# Changing a minibinder for a Leptospira SET domain-containing protein

The target is a SET domain-containing protein from Leptospira.

Target sequence: MLLVPTYISDSPIGGFGVFAGRDIRKGELIWKYHPKTVWVITDEEMNSLPQGLREMFRTYSYQTDGKWFYCSDNSKFMNHSDDPNTKEDFTRDDSDPMGQDSATRDIAMGEELTCNYKLFDENWKIKLGSVS

Starting binder: SNNFSPPERQPMKYTLLAIEHIRQKLAKMKDEAKKKKWSEALEFYIGQYEEGKITLIEFHTHIVRVLLNVLR

Modelled complex:
């Protein structure tokens, strides 16, 4: 679940993107797992879906530990960067084992939020490599 | 370093596929209370989108939530 205000707009990176709705400080918590906004989908459940819906969930979900995590909020539109302004934060005392992300630098209102898919999404090659 | 697909056409395509699958699941659903609840939710969000009261992204998000509840 995104913990800061955001909006969706066209992205120069590609497709839709997630944009900061306020200024964000370096180290501020941006995203945290929440059971009301993150659906955990098994490979068995994925394989039971029609092909078009499997494609949808692969596009909008991240895969880890044989499970698919569908974020029902704006975070599903977050684009990849090799130099992201958000990353997983393992240093917090209140860390959730299902994940949390912090700002890597100060982020101005209207800047695009990005993460590194390669660090958490086992399906990142399909998402990033299909056009290169 | 990599490119993505055009955004606006994908959410509508996926939303329409989800609606089709929701309707198929609801037609076979034996739990009448769950069937009524999610049938009403589906038609409400379709109406909200057709009336311009919610965006395509909001519409997509609501419809996928209905799908996931109907599947379980």
């Amino acid at each position: 679940m995104l913990l800061v205000p955001t909006y969706i707009s066209d992205s120069p990176i590609g497709g839709f993107g997630v944009f900061a709705g306020r200024d964000i400080r370096k180290g501020e918590l941006i995203w945290k797992y929440h059971p009301k906004t993150v659906w955990v989908i098994t490979d068995e459940e994925m394989n039971s879906l029609p092909q078009g819906l499997r494609e949808m969930f692969r596009t909008y979900s991240y895969q880890t530990d044989g499970k698919w995590f569908y974020c029902s909020d704006n975070s599903k539109f977050m684009n990849h960067s090799d130099d992201p302004n958000t990353k997983e934060d393992f240093t917090r005392d209140d860390s959730d084992p299902m994940g949390q992300d912090s700002a890597t630098r100060d982020i101005a209102m209207g800047e695009e939020l990005t993460c590194n898919y390669k660090l958490f999404d086992e399906n990142w090659k399909i998402k990033l490599g299909s056009v290169s | 370093s990599n490119n993505f697909s055009p955004p606006e056409r994908q959410p509508m395509k996926y939303t329409l596929l989800a609606i089709e699958h929701i309707r198929q699941k609801l037609a076979k659903m034996k739990d009448e209370a769950k069937k009524k609840k999610w049938s009403e939710a589906l038609e409400f969000y379709i109406g909200q989108y057709e009336e311009g009261k919610i965006t395509l992204i909001e519409f997509h998000t609501h419809i996928v939530r209905v799908l996931l509840n109907v599947l379980r």

All structures and binding effects described here are computed, not measured.

## Helices 1 and 3 of the binder

Evaluate Pro6 to Arg with Glu8 to Met: better binder, worse binder, or equivalent?

Result: a much worse binder, by prediction. Met8 keeps the glutamate's contact with the target's Phe16 and adds Tyr60 and Phe77, while position 6 has no lasting contact either way. The binder's His60 loses the target's Tyr60, but the contacts do not clearly explain so large a drop.

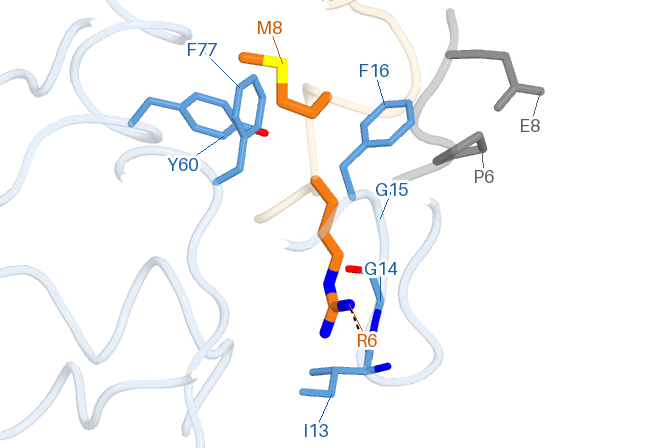
Glu8 to Met and Pro6 to Arg near the target's Phe16, Tyr60 and Phe77, with the old binder laid onto the new pose, old side chains gray, new ones orange and target residues blue. Throughout, dashed lines are the polar contacts of just the one model drawn; some don't hold up in repeat predictions, and the text doesn't count them.

True or false: the mutant with Pro11 to Lys and Ile57 to Ser binds less tightly than the starting design.

Result: true, predicted binding is far weaker. No reliable pose emerges. Pro11 in helix 1 and Ile57 in helix 3 both lay against the target's Phe16, with Ile57 also reaching Ile8 and Phe77. Charged and small polar replacements probably suit this greasy patch poorly.

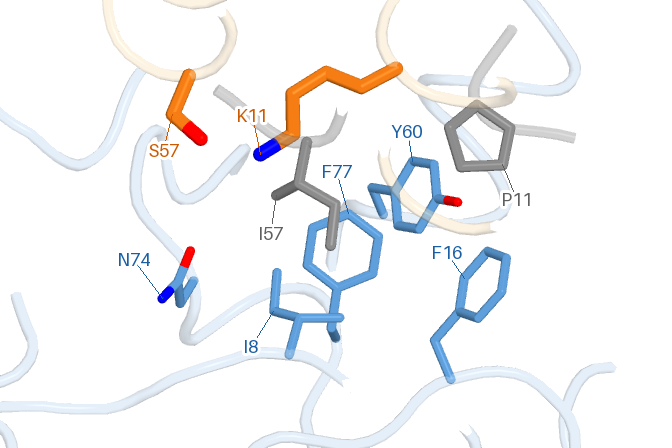
Pro11 to Lys and Ile57 to Ser beside the target's Ile8, Phe16 and Phe77.

Does Leu16 to Lys with His21 to Phe enhance binding?

Result: no, modelled binding is about the same. Phe21 adds the target's Leu49 to the histidine's partners, Pro50 and Leu53, and position 16 stays off the interface. The starting design remains the template.

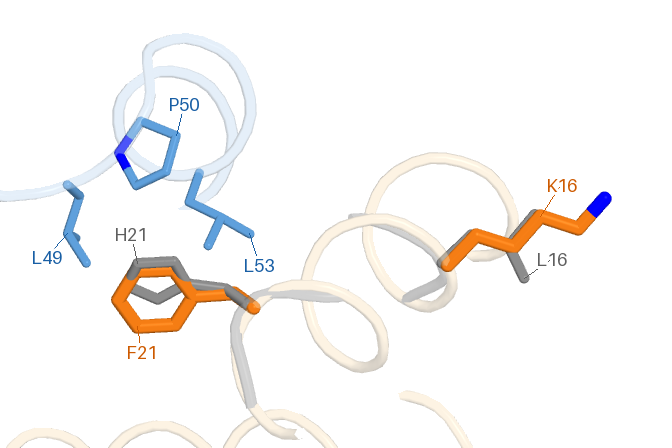
His21 to Phe and Leu16 to Lys, with the target's Leu49, Pro50 and Leu53.

Would Asn3 to Lys with Tyr14 to Ala strengthen the binder's grip?

Result: no, the predicted grip is far weaker. Tyr14 spanned the target's Glu55, Met56 and Tyr60 and hydrogen-bonded to Thr59. Alanine reaches only Met56, and the pose shifts. Position 3 never settles against the target, so the missing ring is the likelier cause.

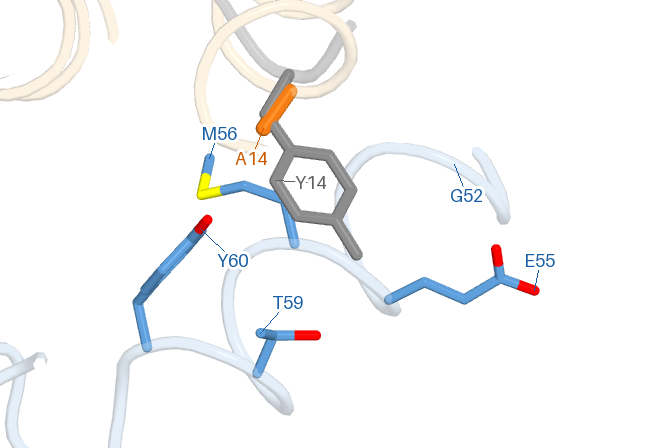
Tyr14 to Ala beside the target's Glu55, Met56, Thr59 and Tyr60.

With Phe4 to Tyr and Leu67 to Lys, does the binder still hold on as well as before?

Result: no, it is expected to hold far less well. It finds no dependable pose. Phe4, in the opening loop, touched the target's Gly14, and Leu67 rested against Leu53 and Phe57. A charge between those hydrophobic residues looks more disruptive than an added hydroxyl.

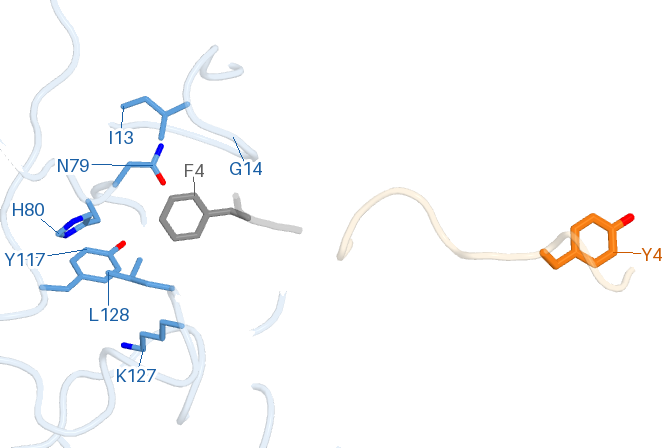
Phe4 to Tyr near the target's Ile13 and Gly14, with the mutant laid onto the earlier pose.

## Along helix 1

Evaluate Pro11 to Met with Phe59 to Tyr: better, worse, or equivalent?

Result: a much better binder, by prediction. Proline touched only the target's Phe16, whereas methionine also reaches Tyr60 and Phe77, and position 59 makes no lasting contact. A flexible nonpolar chain plausibly fills this aromatic cluster, although Met8 reached the same rings in a mutant that fared badly, so placement may matter. Both changes enter the template.

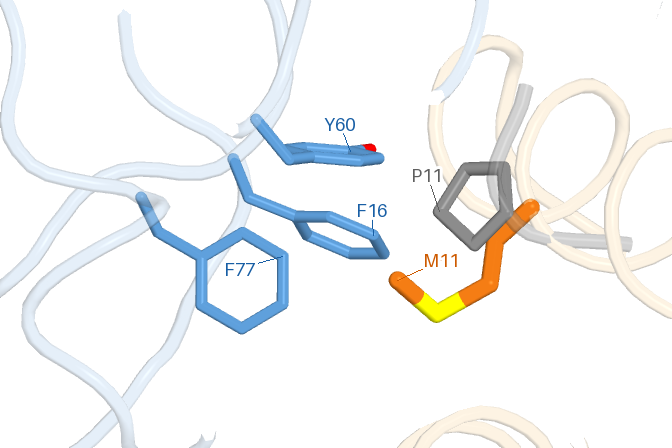
Pro11 to Met among the target's Phe16, Tyr60 and Phe77.

True or false: adding His21 to Phe and Trp38 to Glu makes the template bind less tightly.

Result: false, it is predicted to bind more tightly. Phe21 again gains the target's Leu49, while position 38, in helix 2, stays off the interface. Since Phe21 brought no gain earlier, the benefit could depend on Glu38, the new template or the absence of Lys16. Both changes are carried forward.

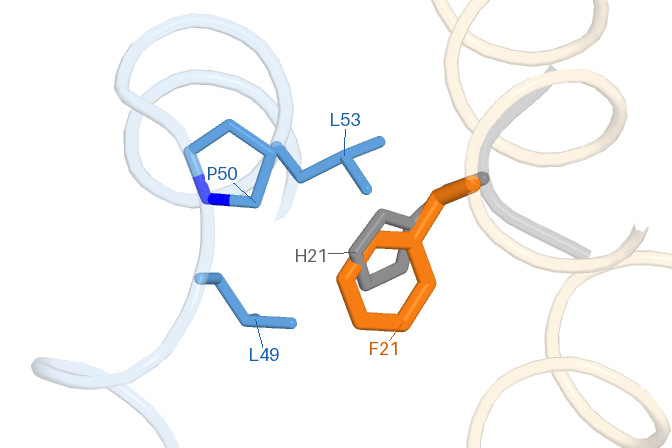
His21 to Phe next to the target's Leu49, Pro50 and Leu53.

Does Glu8 to Val with Phe21 to Thr enhance binding?

Result: no, it reduces computed binding. Val8 still meets the target's Phe16, but Thr21 gives up Leu49 and Pro50, keeping only Leu53. Threonine seems too short to cover this nonpolar surface.

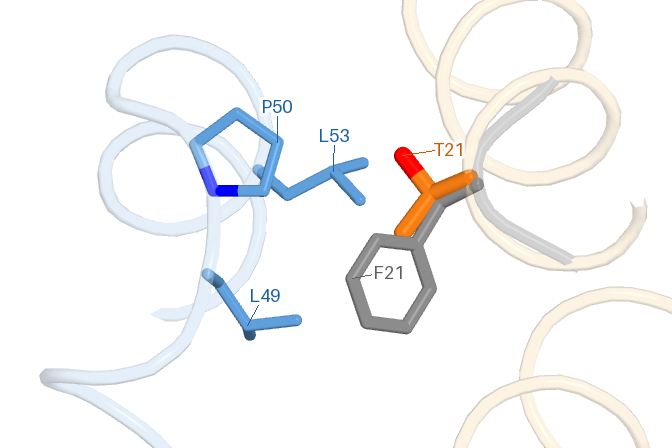
Phe21 to Thr facing the target's Leu49, Pro50 and Leu53.

## The middle of the interface

Would Tyr14 to Ala with Val64 to Met strengthen the grip?

Result: no, it greatly weakens the modelled grip. Ala14 again keeps only the target's Met56. Val64 nestled among the target's Trp39, Met56, Phe57 and Tyr70, and the longer methionine loses Trp39 and Tyr70. Either change could be costly.

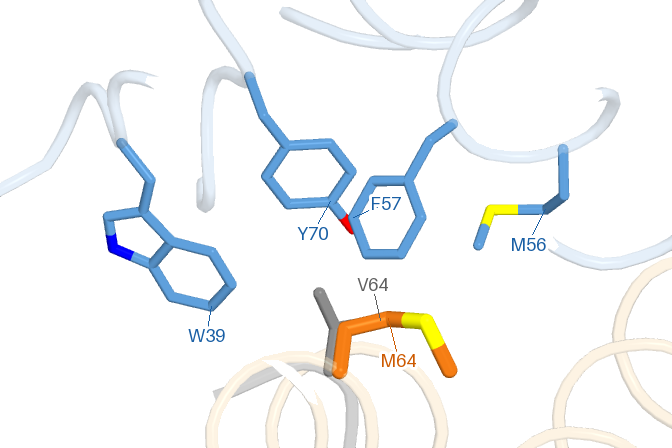
Val64 to Met amid the target's Trp39, Met56, Phe57 and Tyr70.

With Tyr14 to Met and Leu71 to Tyr, does the binder hold on as well as the template?

Result: no, its predicted hold is much poorer. Met14 retains the target's Met56 and Tyr60 but loses Glu55 and the Thr59 hydrogen bond. Tyr71 keeps the target's Leu49 and trades Glu45 for Pro50, and the pose moves. Hydrophobic character alone may not be enough at position 14.

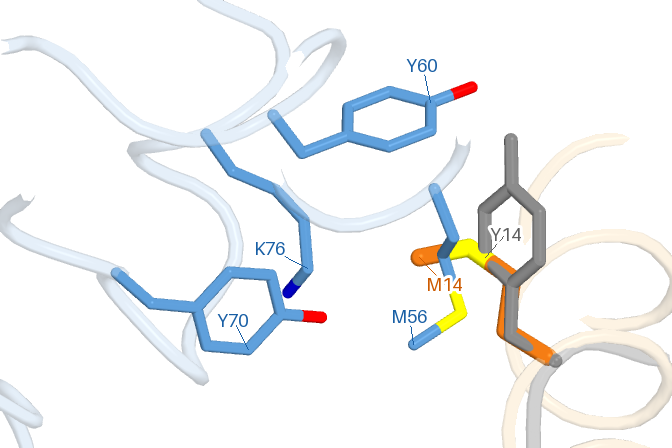
Tyr14 to Met near the target's Met56 and Tyr60, with the old binder laid onto the new pose.

Evaluate Tyr14 to His with Leu17 to Asn: better, worse, or equivalent?

Result: a worse binder, by prediction. Histidine preserves the ring's contacts with the target's Glu55, Met56 and Tyr60, but not the bond to Thr59. Polar Asn17 only grazes the target's Gly52 and Leu53, which leucine covered. Both losses may contribute.

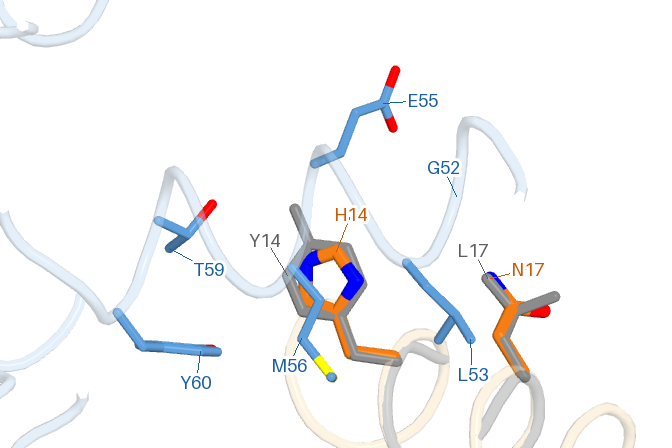
Tyr14 to His and Leu17 to Asn along the target's Gly52, Leu53, Met56 and Thr59.

True or false: the mutant with Leu17 to Pro and Leu68 to Val binds less tightly than the template.

Result: true, and the predicted loss is large. Pro17 hardly reaches the target's Leu53 and may distort helix 1. The shorter Val68 keeps the target's Ile41 and Phe57 but loses Trp39. The binder's Arg72 also loses its salt bridge to the target's Glu45.

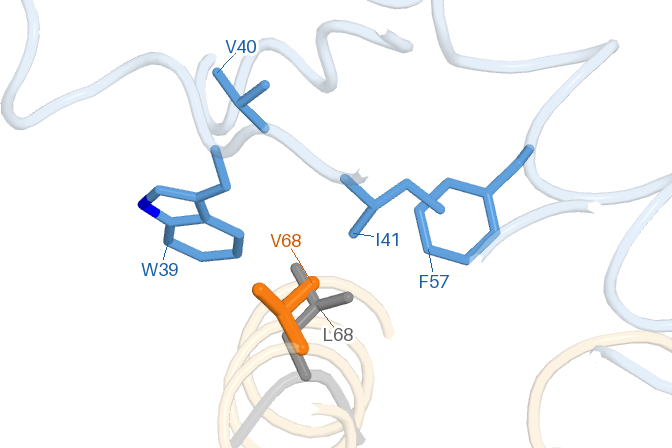
Leu68 to Val beside the target's Trp39, Ile41 and Phe57.

## Helix 3 and the edges of the interface

Does Phe21 to Tyr with Arg65 to Ile enhance binding?

Result: no, expected binding is essentially unaltered. Tyr21 covers the target's Leu49, Pro50 and Leu53 as phenylalanine did, and Ile65 touches Trp39 as arginine did. Both sites appear to have some latitude. The template stays as it is.

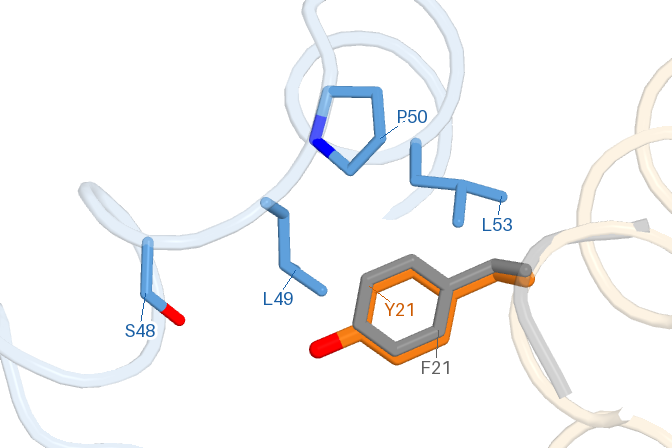
Phe21 to Tyr against the target's Leu49, Pro50 and Leu53.

Would Gln10 to Arg with Val64 to Ala strengthen the grip?

Result: no, the computed grip weakens. Arg10 hydrogen-bonds to the target's Thr59, which glutamine only brushed, and touches Ser132. Ala64, however, loses the target's Met56 and Phe57 and scarcely meets Trp39 and Tyr70. The underfilled pocket probably outweighs the new bond.

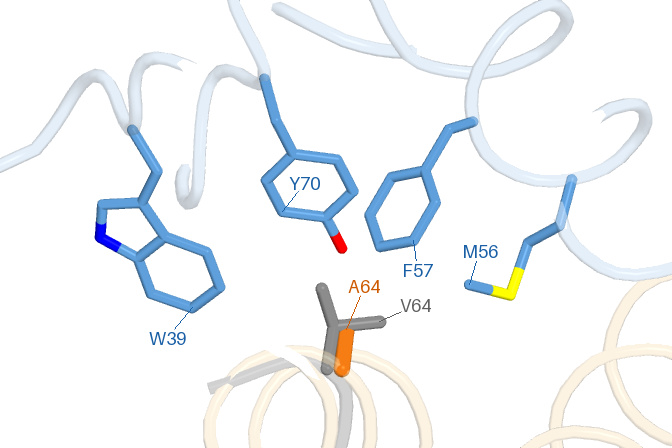
Val64 to Ala among the target's Trp39, Met56, Phe57 and Tyr70.

With Glu8 to His and Leu68 to Arg, does the binder hold on as well as before?

Result: no, it is modelled to hold less well. His8 keeps the target's Phe16 and gains a hydrogen bond to Asp10. Arg68 keeps the target's Trp39 but abandons Ile41 and Phe57, nonpolar neighbors that likely offer its charge little.

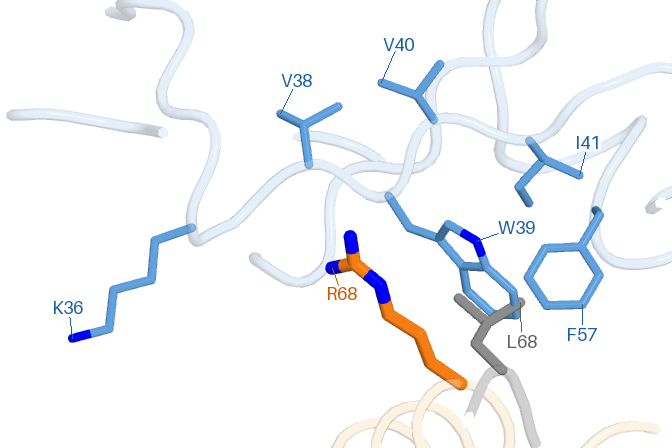
Leu68 to Arg near the target's Trp39, Ile41 and Phe57.

Evaluate Thr61 to Glu with Leu67 to Phe: better, worse, or equivalent?

Result: a much worse binder, by prediction. Glu61 turns a hydrogen bond with the target's Lys76 into a salt bridge but loses Trp39 and Ser72. Phe67 adds the target's Leu49 to Leu53 and Phe57. The binder's Tyr14, His60 and Val64 all lose contacts, suggesting that the larger side chains disturb the fit.

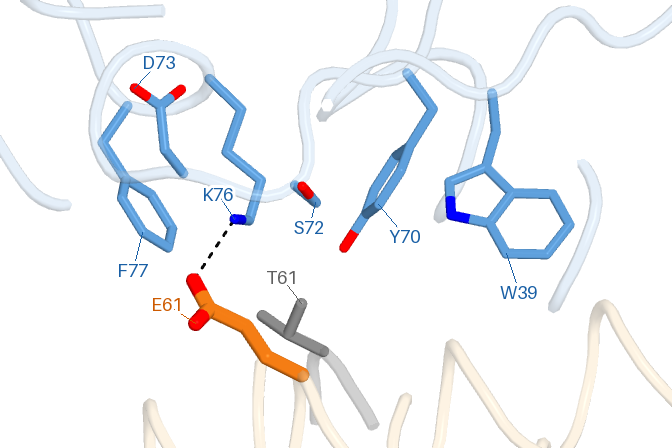
Thr61 to Glu beside the target's Trp39, Ser72 and Lys76.

True or false: the mutant with Pro7 to Ala and Arg72 to Tyr binds less tightly than the template.

Result: true, predicted binding is weaker. Ala7 keeps the target's Gly15 and Phe16 but loses Asp10. Terminal Arg72 had a salt bridge to the target's Glu45 and a hydrogen bond to the Val40 backbone. Tyrosine touches Trp39 and hydrogen-bonds to Glu45, perhaps a poor substitute for the charge pair.

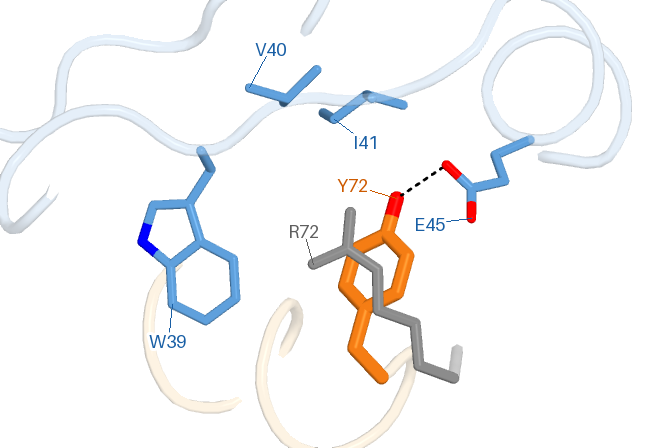
Arg72 to Tyr near the target's Trp39, Val40 and Glu45.

## What this target wants

The best design carries Pro11 to Met, His21 to Phe, Trp38 to Glu and Phe59 to Tyr, and is predicted to bind far better than the start.

Final binder: SNNFSPPERQMMKYTLLAIEFIRQKLAKMKDEAKKKKESEALEFYIGQYEEGKITLIEYHTHIVRVLLNVLR

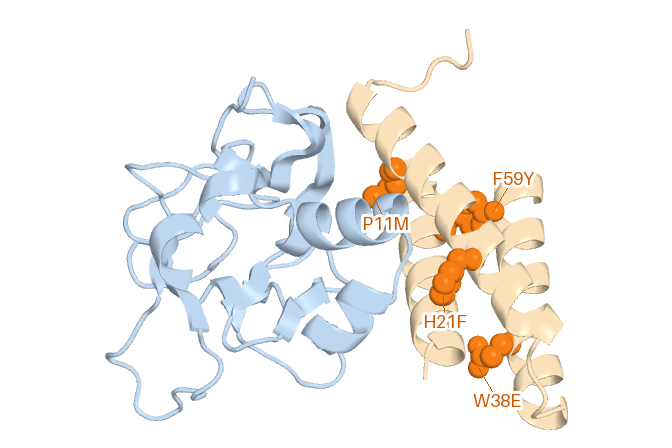
The final complex, with the target pale blue, the binder pale orange and the changed side chains as orange spheres.

Every mutant paired two changes, so single-position preferences are inferences. On helix 1, the predictions favor Met11 against the target's Phe16, Tyr60 and Phe77, and Tyr14 for both its ring and its bond to Thr59. They also favor Leu17 and a Phe or Tyr at position 21, covering the surface around the target's Leu53.

On helix 3, they favor nonpolar side chains of the right size: Ile57 by the target's Ile8 and Phe77, Val64 in the pocket formed by Trp39, Met56, Phe57 and Tyr70, and Leu67 and Leu68 against Phe57. Compact Thr61 suits the target's Lys76, and positively charged Arg72 suits Glu45.

The predictions argue against putting charges on the hydrophobic patches, replacing Tyr14, resizing Val64 or placing proline mid-helix. An extra hydrogen bond or salt bridge is not expected to make up for lost nonpolar packing.